Engineer: How does a nanobody grip a helical surface where acidic side chains surround exposed leucines? The target is glucosamine-6-phosphate deaminase from Vibrio.

Target sequence: MTDTTNLSNEQLSLLGKALLSVQRLENSLYQSIRALCKQNSSSDTQAIENLTSEQFLKGTITELKPVIQQLYDVFGETLALSSAELNEFLYKRNLVSLSFWQVTTTSVKGNEKLANPTQFLQELIDQCDLWLTKVDHK

Starting nanobody: EVQLVESGGGLVQPGGSLTLSCAASGFTISTNTLAWYRQAPGKKRELVAGITRRGITDYMDSVKGRFTISRDNAKNSVYLQMNSLRAEDTAVYYCAAIDTDSPRETYWGQGTLVTVSS

The predicted pose of the binder on its target:
Amino acid sequence: MTDTTNLSNEQLSLLGKALLSVQRLENSLYQSIRALCKQNSSSDTQAIENLTSEQFLKGTITELKPVIQQLYDVFGETLALSSAELNEFLYKRNLVSLSFWQVTTTSVKGNEKLANPTQFLQELIDQCDLWLTKVDHK
Amino acid sequence: EVQLVESGGGLVQPGGSLTLSCAASGFTISTNTLAWYRQAPGKKRELVAGITRRGITDYMDSVKGRFTISRDNAKNSVYLQMNSLRAEDTAVYYCAAIDTDSPRETYWGQGTLVTVSS
């Protein structure tokens, strides 16, 4: 029998948990930035303030570069995560949300593969928990 | 009843060391992210250190290399080893346990005072 996913039940459970952890962090980031916009209302913040949670930080890393730059230009040190942390989160979020089948299936063509999908998912969940402590208490 | 109890606070001279302990009862910490926060008079509570269920740690910049967070799941406890203490480390230190498997909940201890003074 050929199974193109080849993920164990444990890995599927971890994938679900990782997706929820990512969504919780995205929502916390969104709420944090909306609160900053209210404190610092200006023409520079208006486009950010008008985004819905479903629009916020969605896209490829290349598409998000200017958005990330704008956030740090406007808010800088008041943001709970550093630029490096936010970029790392978005990169890993995209692996889980957009590419997980491709990066975990050896027969699927691609130059990036996860050597240990279980460890990757476990570490992402842990990292999101740590990042949430920074965002929720900033 | 869910409870976190900190201990080990006290008066210490600059350059000294102190170990804070936090014991949990009414729940098992094995799946929680654990953290130490501190609050100095007139300041906001700030995250000092965190440790995930798998032992991944993070520290605020000013304590890196001086403080070490650890957990002992068998003793249902989390610790903060504080070395090379400075006057600016004076604060009430709070233990926190964060449930990551359901709607997010944070349980807090009552705090333990650390005073660094000559």

Analyst: It has to cover nonpolar surface while leaving charged groups a partner or access to water. The structures and shifts in binding described here are computed predictions, with no measurement behind them. Numbering is sequential along each chain and follows no antibody scheme.

Engineer: The first step is Ile51Phe in the binder's CDR2, where isoleucine only grazes target Leu130. What happens?

Analyst: It is predicted to destabilize the complex greatly. No reliable binding pose emerges. Since isoleucine hardly meets the target, the larger ring may disturb the binder's own packing.

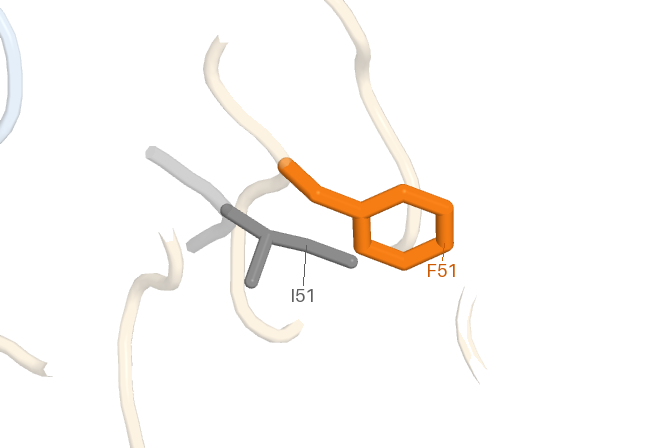
Ile51Phe, with the old side chain gray and the new one orange; target residues, blue in close-ups, are too distant to appear here. Only one of the repeated predictions is pictured each time, with dashes for its possible hydrogen bonds; a bond that most other predictions lack is treated as absent in the text.

Engineer: What about Asp58Tyr? This CDR2 aspartate forms a salt bridge with target Lys134 but lies near the like-charged Glu85.

Analyst: Strong destabilization is predicted, and the binder's placement becomes uncertain. Losing the bridge or adding bulk probably costs more than easing the repulsion returns.

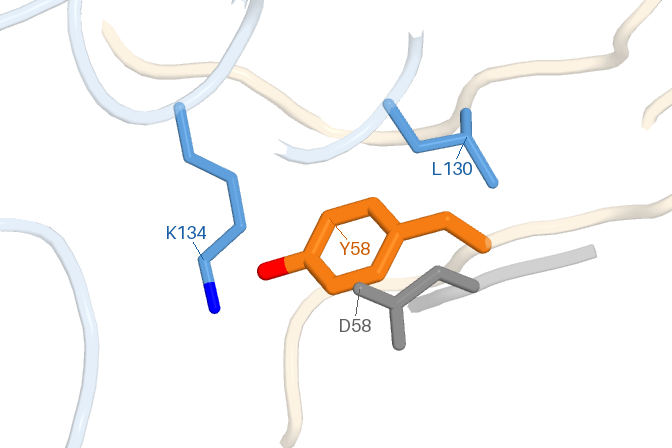
Asp58Tyr beside target Leu130 and Lys134.

Engineer: And Asp101Glu, at a CDR3 position without lasting target contact?

Analyst: Predicted stability is essentially unchanged. Glutamate finds no steady partner either, so its extra length seems to matter little.

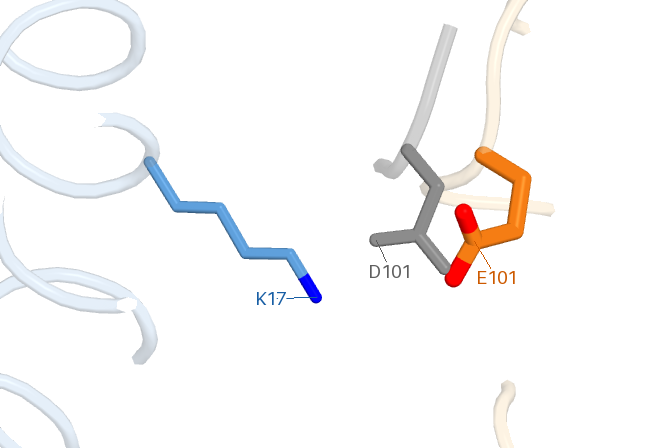
Asp101Glu with target Lys17.

Engineer: Next door, Thr100 rests on target Asp129 and makes a backbone hydrogen bond to target Arg24. What does Thr100Arg do?

Analyst: It is predicted to destabilize the complex. There is no dependable pose to inspect, but a long cation may fit poorly so near Arg24.

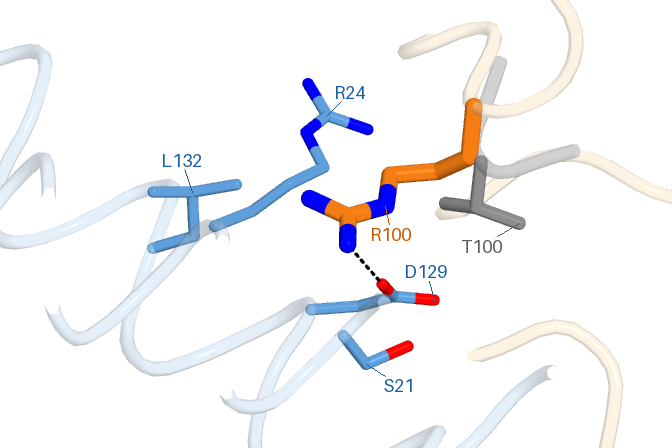
Thr100Arg among target Ser21, Arg24, Asp129 and Leu132.

Engineer: Does Asp101Lys, reversing the charge of that unengaged aspartate, matter?

Analyst: The complex is predicted to be about as stable as before, so the starting design remains the reference. Lysine brushes target Arg24, and binder Arg104 gains polar contacts with target Asp129 and Thr133, without evident benefit.

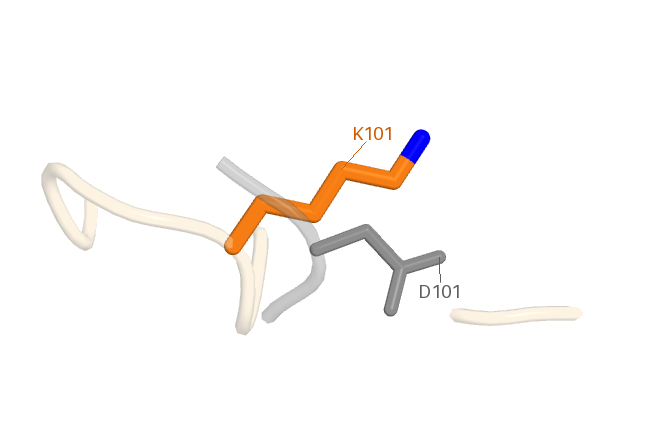
Asp101Lys, with the old binder overlaid on the new pose and no target residue close enough to draw.

Engineer: Take Arg54Lys/Arg104Lys. In CDR2, Arg54 lies against target Gln122 and Asp126, with a hydrogen bond to the first and a salt bridge to the second. In CDR3, Arg104 covers target Leu132 and pairs with Asp136.

Analyst: Together they are predicted to destabilize the complex severely, and no trustworthy pose remains. Lysine keeps the charge, so arginine's reach or its broad hydrogen-bonding head probably matters at one or both positions.

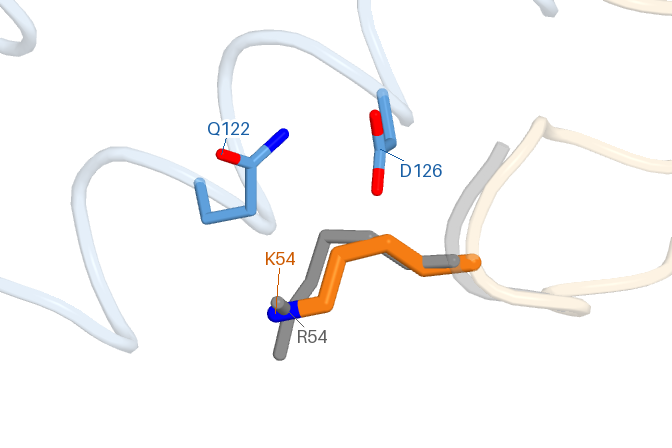
Arg54Lys with target Gln122 and Asp126.

Engineer: How about Pro103Asn in CDR3? The proline has no persistent contact with the target.

Analyst: This mutation is predicted to stabilize the complex greatly, and the variant becomes the reference. Asparagine only skims target Arg24, and binder Thr100 loses its bond to that residue. Binder Arg104, however, gains a salt bridge to target Asp129 and hydrogen bonds to its backbone and to Thr133. Removing proline may let the loop settle better. Asp101Lys brings the same Arg104 contacts without a gain, so they cannot be the whole explanation.

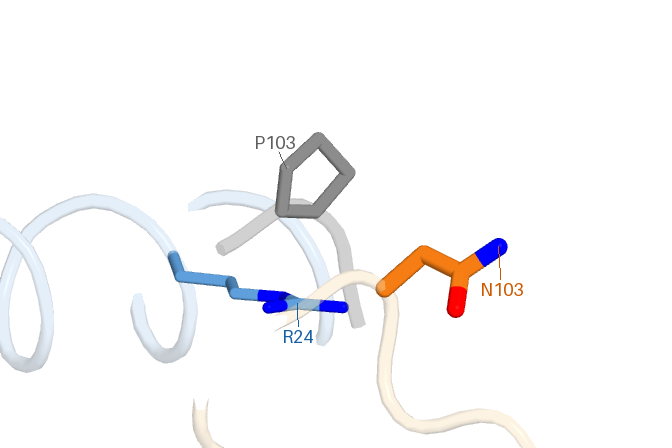
Pro103Asn near target Arg24.

Engineer: In this reference, CDR3's Ile98 leans on target Thr133. What comes of Ile98Asn?

Analyst: A large loss of complex stability is predicted. Asparagine makes no steady contact, and binder Arg104 lets go of target Asp129 and Arg24. New contacts from binder Tyr37 and Thr100 apparently cannot replace these and the nonpolar packing.

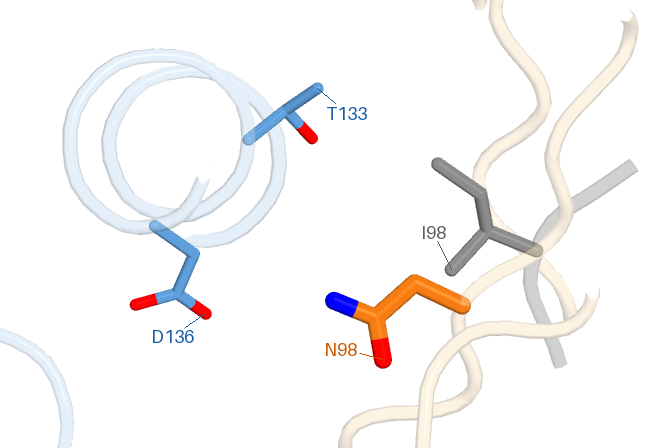
Ile98Asn with target Thr133 and Asp136.

Engineer: And Thr100Ser/Asn103Glu? The threonine sits against target Asp129, while the asparagine just reaches Arg24.

Analyst: The pair is predicted to destabilize the complex. Ser100 hydrogen-bonds to both those target residues, and Glu103 barely meets Arg24. Binder Arg104 loses its packing against Arg24 and its bond to the Asp129 backbone. That may outweigh the new bonds, though neither mutation can be blamed alone.

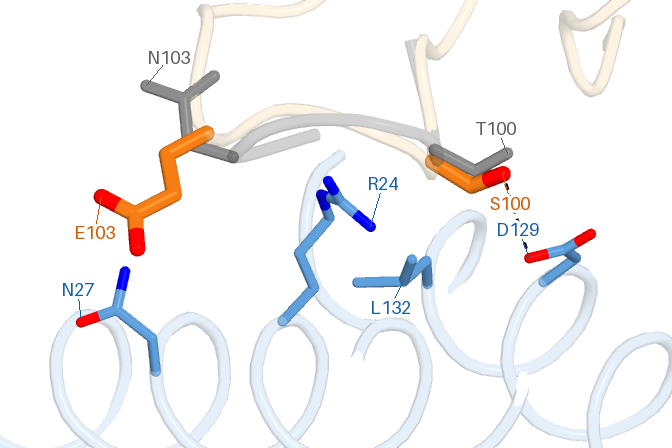
Thr100Ser/Asn103Glu, with the old binder overlaid on the new pose, near target Arg24, Asn27, Asp129 and Leu132.

Engineer: What of Arg54Gln? Here the arginine contacts target Gln122 and forms its salt bridge with Asp126.

Analyst: The predicted complex is much less stable. Glutamine still touches both residues but cannot form the bridge, and binder Ile56 slips off Asp126. This suggests the charge pair matters beyond simple packing.

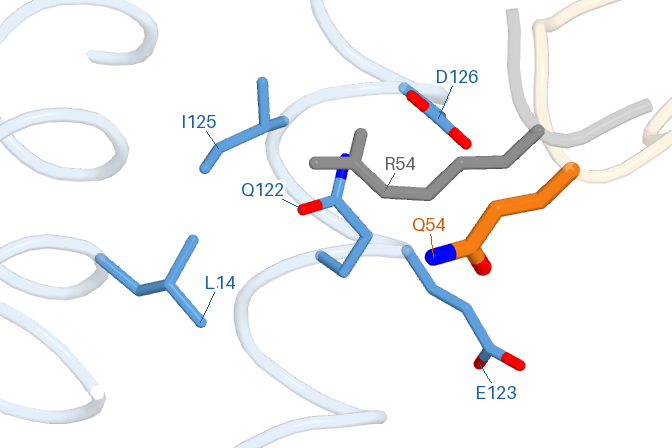
Arg54Gln among target Leu14, Gln122, Glu123, Ile125 and Asp126.

Engineer: Ile98Phe puts a ring where isoleucine meets target Thr133. How does that fare?

Analyst: It is predicted to destabilize the complex sharply. Phenylalanine keeps the contact, but binder Arg104 loses its polar links to target Asp129 and Thr133. The ring may crowd the loop out of position.

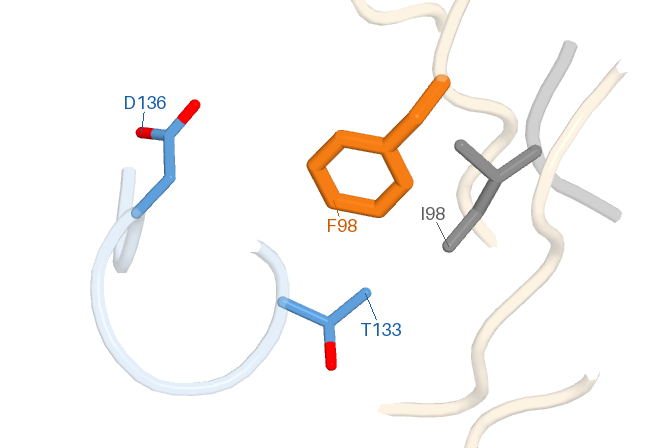
Ile98Phe beside target Thr133 and Asp136.

Engineer: And Asn103Asp, where asparagine lightly touches target Arg24?

Analyst: Predicted stability falls steeply. Aspartate forms a salt bridge with Arg24, yet binder Arg104 loses its hold on Arg24 and Asp129. As with the glutamate variant, an acid here may rearrange the loop at its neighbour's expense.

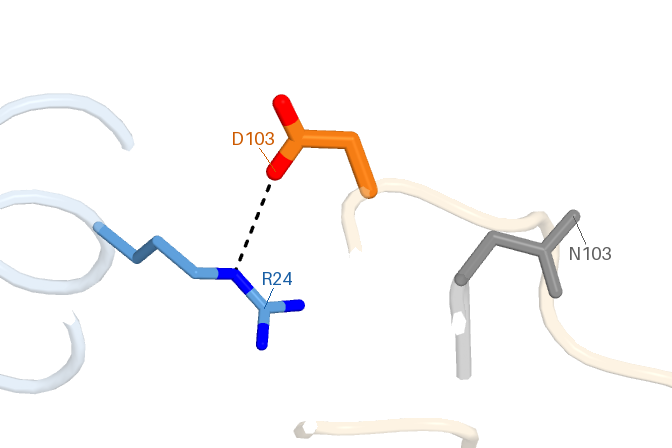
Asn103Asp with target Arg24.

Engineer: Ile98Ala shortens the side chain lying on target Thr133. What follows?

Analyst: This step is predicted to destabilize the complex greatly. Alanine loses the contact, although binder Trp108 gains one with target His137. Taken with asparagine and phenylalanine, it suggests that position 98 needs a medium-sized nonpolar group.

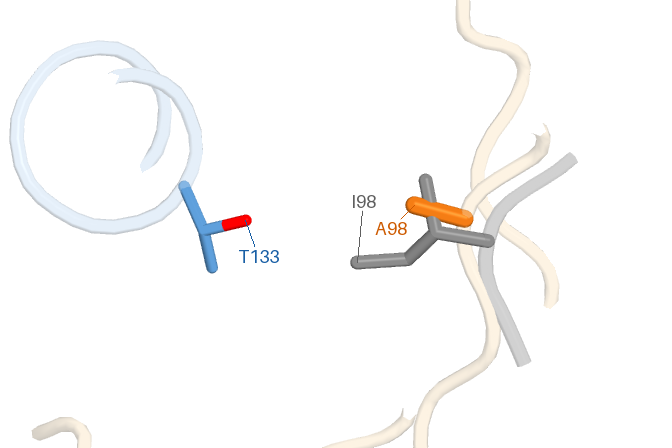
Ile98Ala next to target Thr133.

Engineer: Consider Thr33Ile/Ile56Met. Thr33 in CDR1 touches and hydrogen-bonds to target Asp129, and Ile56 in CDR2 lies on target Asp126 and Leu130.

Analyst: The combination is predicted to stabilize the complex, and both mutations join Asn103 in the reference. Ile33 gives up the hydrogen bond but stays against Asp129. Met56 keeps the old contacts and extends to target Glu123 and Gln127. Broader packing along the helix is a plausible reason, but the two contributions cannot be separated.

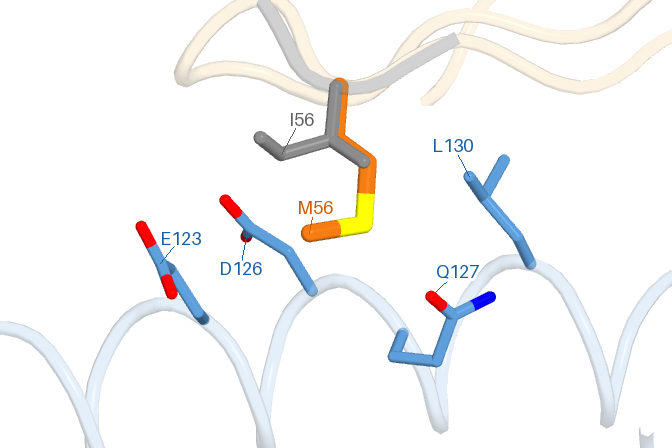
Ile56Met among target Glu123, Asp126, Gln127 and Leu130.

Engineer: With that isoleucine against target Asp129, what does Ile33Leu change?

Analyst: Further stabilization is predicted, so leucine is carried forward. It contacts target Leu130 as well as Asp129. Binder Thr100 also settles onto Asp129, while Asn103 loses a hydrogen bond to target Arg24. Moving the branch point outward probably helps the side chain reach Leu130.

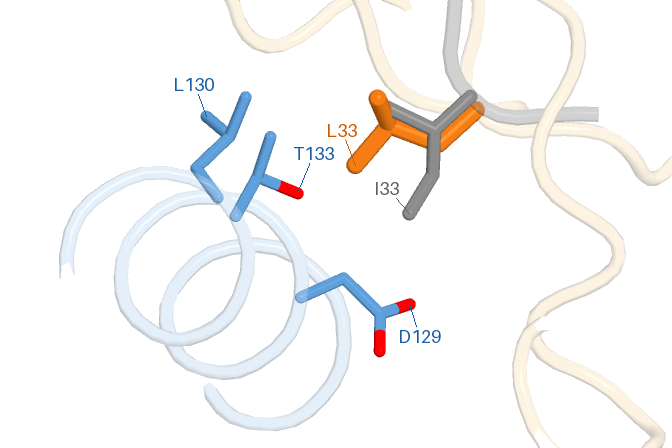
Ile33Leu with target Asp129, Leu130 and Thr133.

Engineer: And Arg104Thr? The arginine now bridges target Asp129 and Asp136, hydrogen-bonds to Thr133 and the Asp129 backbone, and lies against Leu132 and the like-charged Arg24.

Analyst: It is predicted to destabilize the complex. Threonine holds no steady target contact and is presumably too short to reach. New contacts from binder Leu33, Thr100 and Asn103 may cushion the loss.

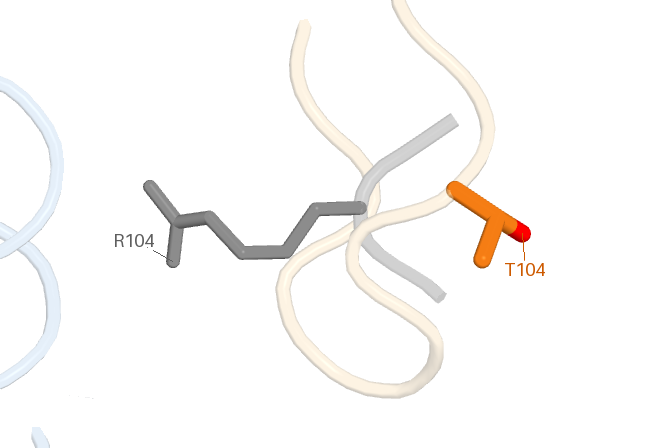
Arg104Thr, with the old binder overlaid on the new pose and no target residue within drawing range.

Engineer: What about Met56Leu/Arg104Lys? Methionine spans target Glu123, Asp126, Gln127 and Leu130, and arginine has the network just described.

Analyst: The prediction is a far less stable complex. Leu56 no longer reaches Glu123, and Lys104 has no lasting contact, though binder Thr100 gains a hydrogen bond to target Asp129. Charge alone seems insufficient to hold position 104 in place, but either mutation could contribute to the loss.

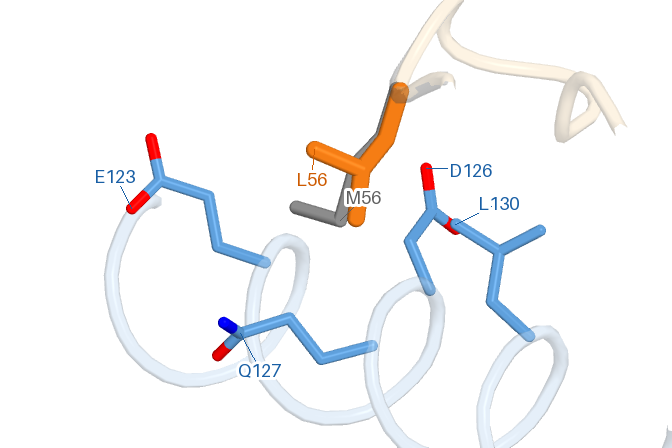
Met56Leu beside target Glu123, Asp126, Gln127 and Leu130.

Engineer: Which variant ranks highest overall?

Analyst: The one carrying Thr33Leu/Ile56Met/Pro103Asn. It is predicted to form a far more stable complex than the starting design, and its interface is modelled with confidence.

Final sequence: EVQLVESGGGLVQPGGSLTLSCAASGFTISTNLLAWYRQAPGKKRELVAGITRRGMTDYMDSVKGRFTISRDNAKNSVYLQMNSLRAEDTAVYYCAAIDTDSNRETYWGQGTLVTVSS

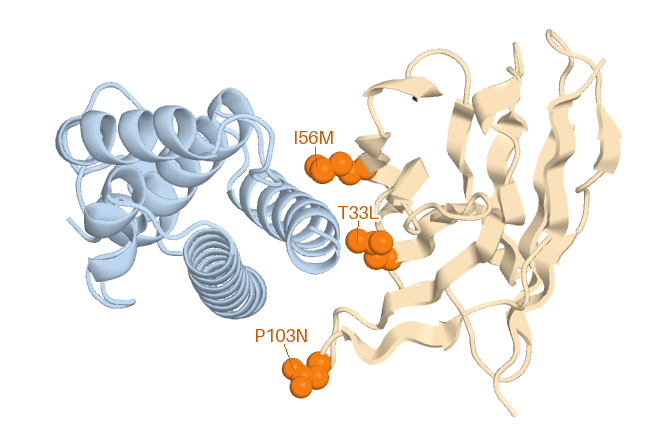
The whole final complex, with the target pale blue, the binder pale orange and side chains that differ from the start as orange spheres.

Engineer: So what does this target want from a binder?

Analyst: The predictions favor arginines at binder positions 54 and 104, the first facing target Asp126 and the second Asp129 and Asp136, along with an aspartate at 58 facing target Lys134. Among these charge pairs they favor fitted nonpolar side chains: binder Leu33 against target Asp129 and Leu130, Ile98 on Thr133, and Met56 along the helix, although methionine is only judged in paired mutations. Binder Thr52 and the framework residues Tyr37, Arg45 and Leu47 also make contact, but their alternatives are untested.

In CDR3, the predictions prefer asparagine to proline or aspartate at 103 and tolerate either charge at 101. They argue against aromatic rings at 51, 58 and 98, a small or polar residue at 98, arginine at 100, and swapping both key arginines for lysine. They also caution against valuing a new salt bridge or hydrogen bond before checking which neighbouring contacts it displaces.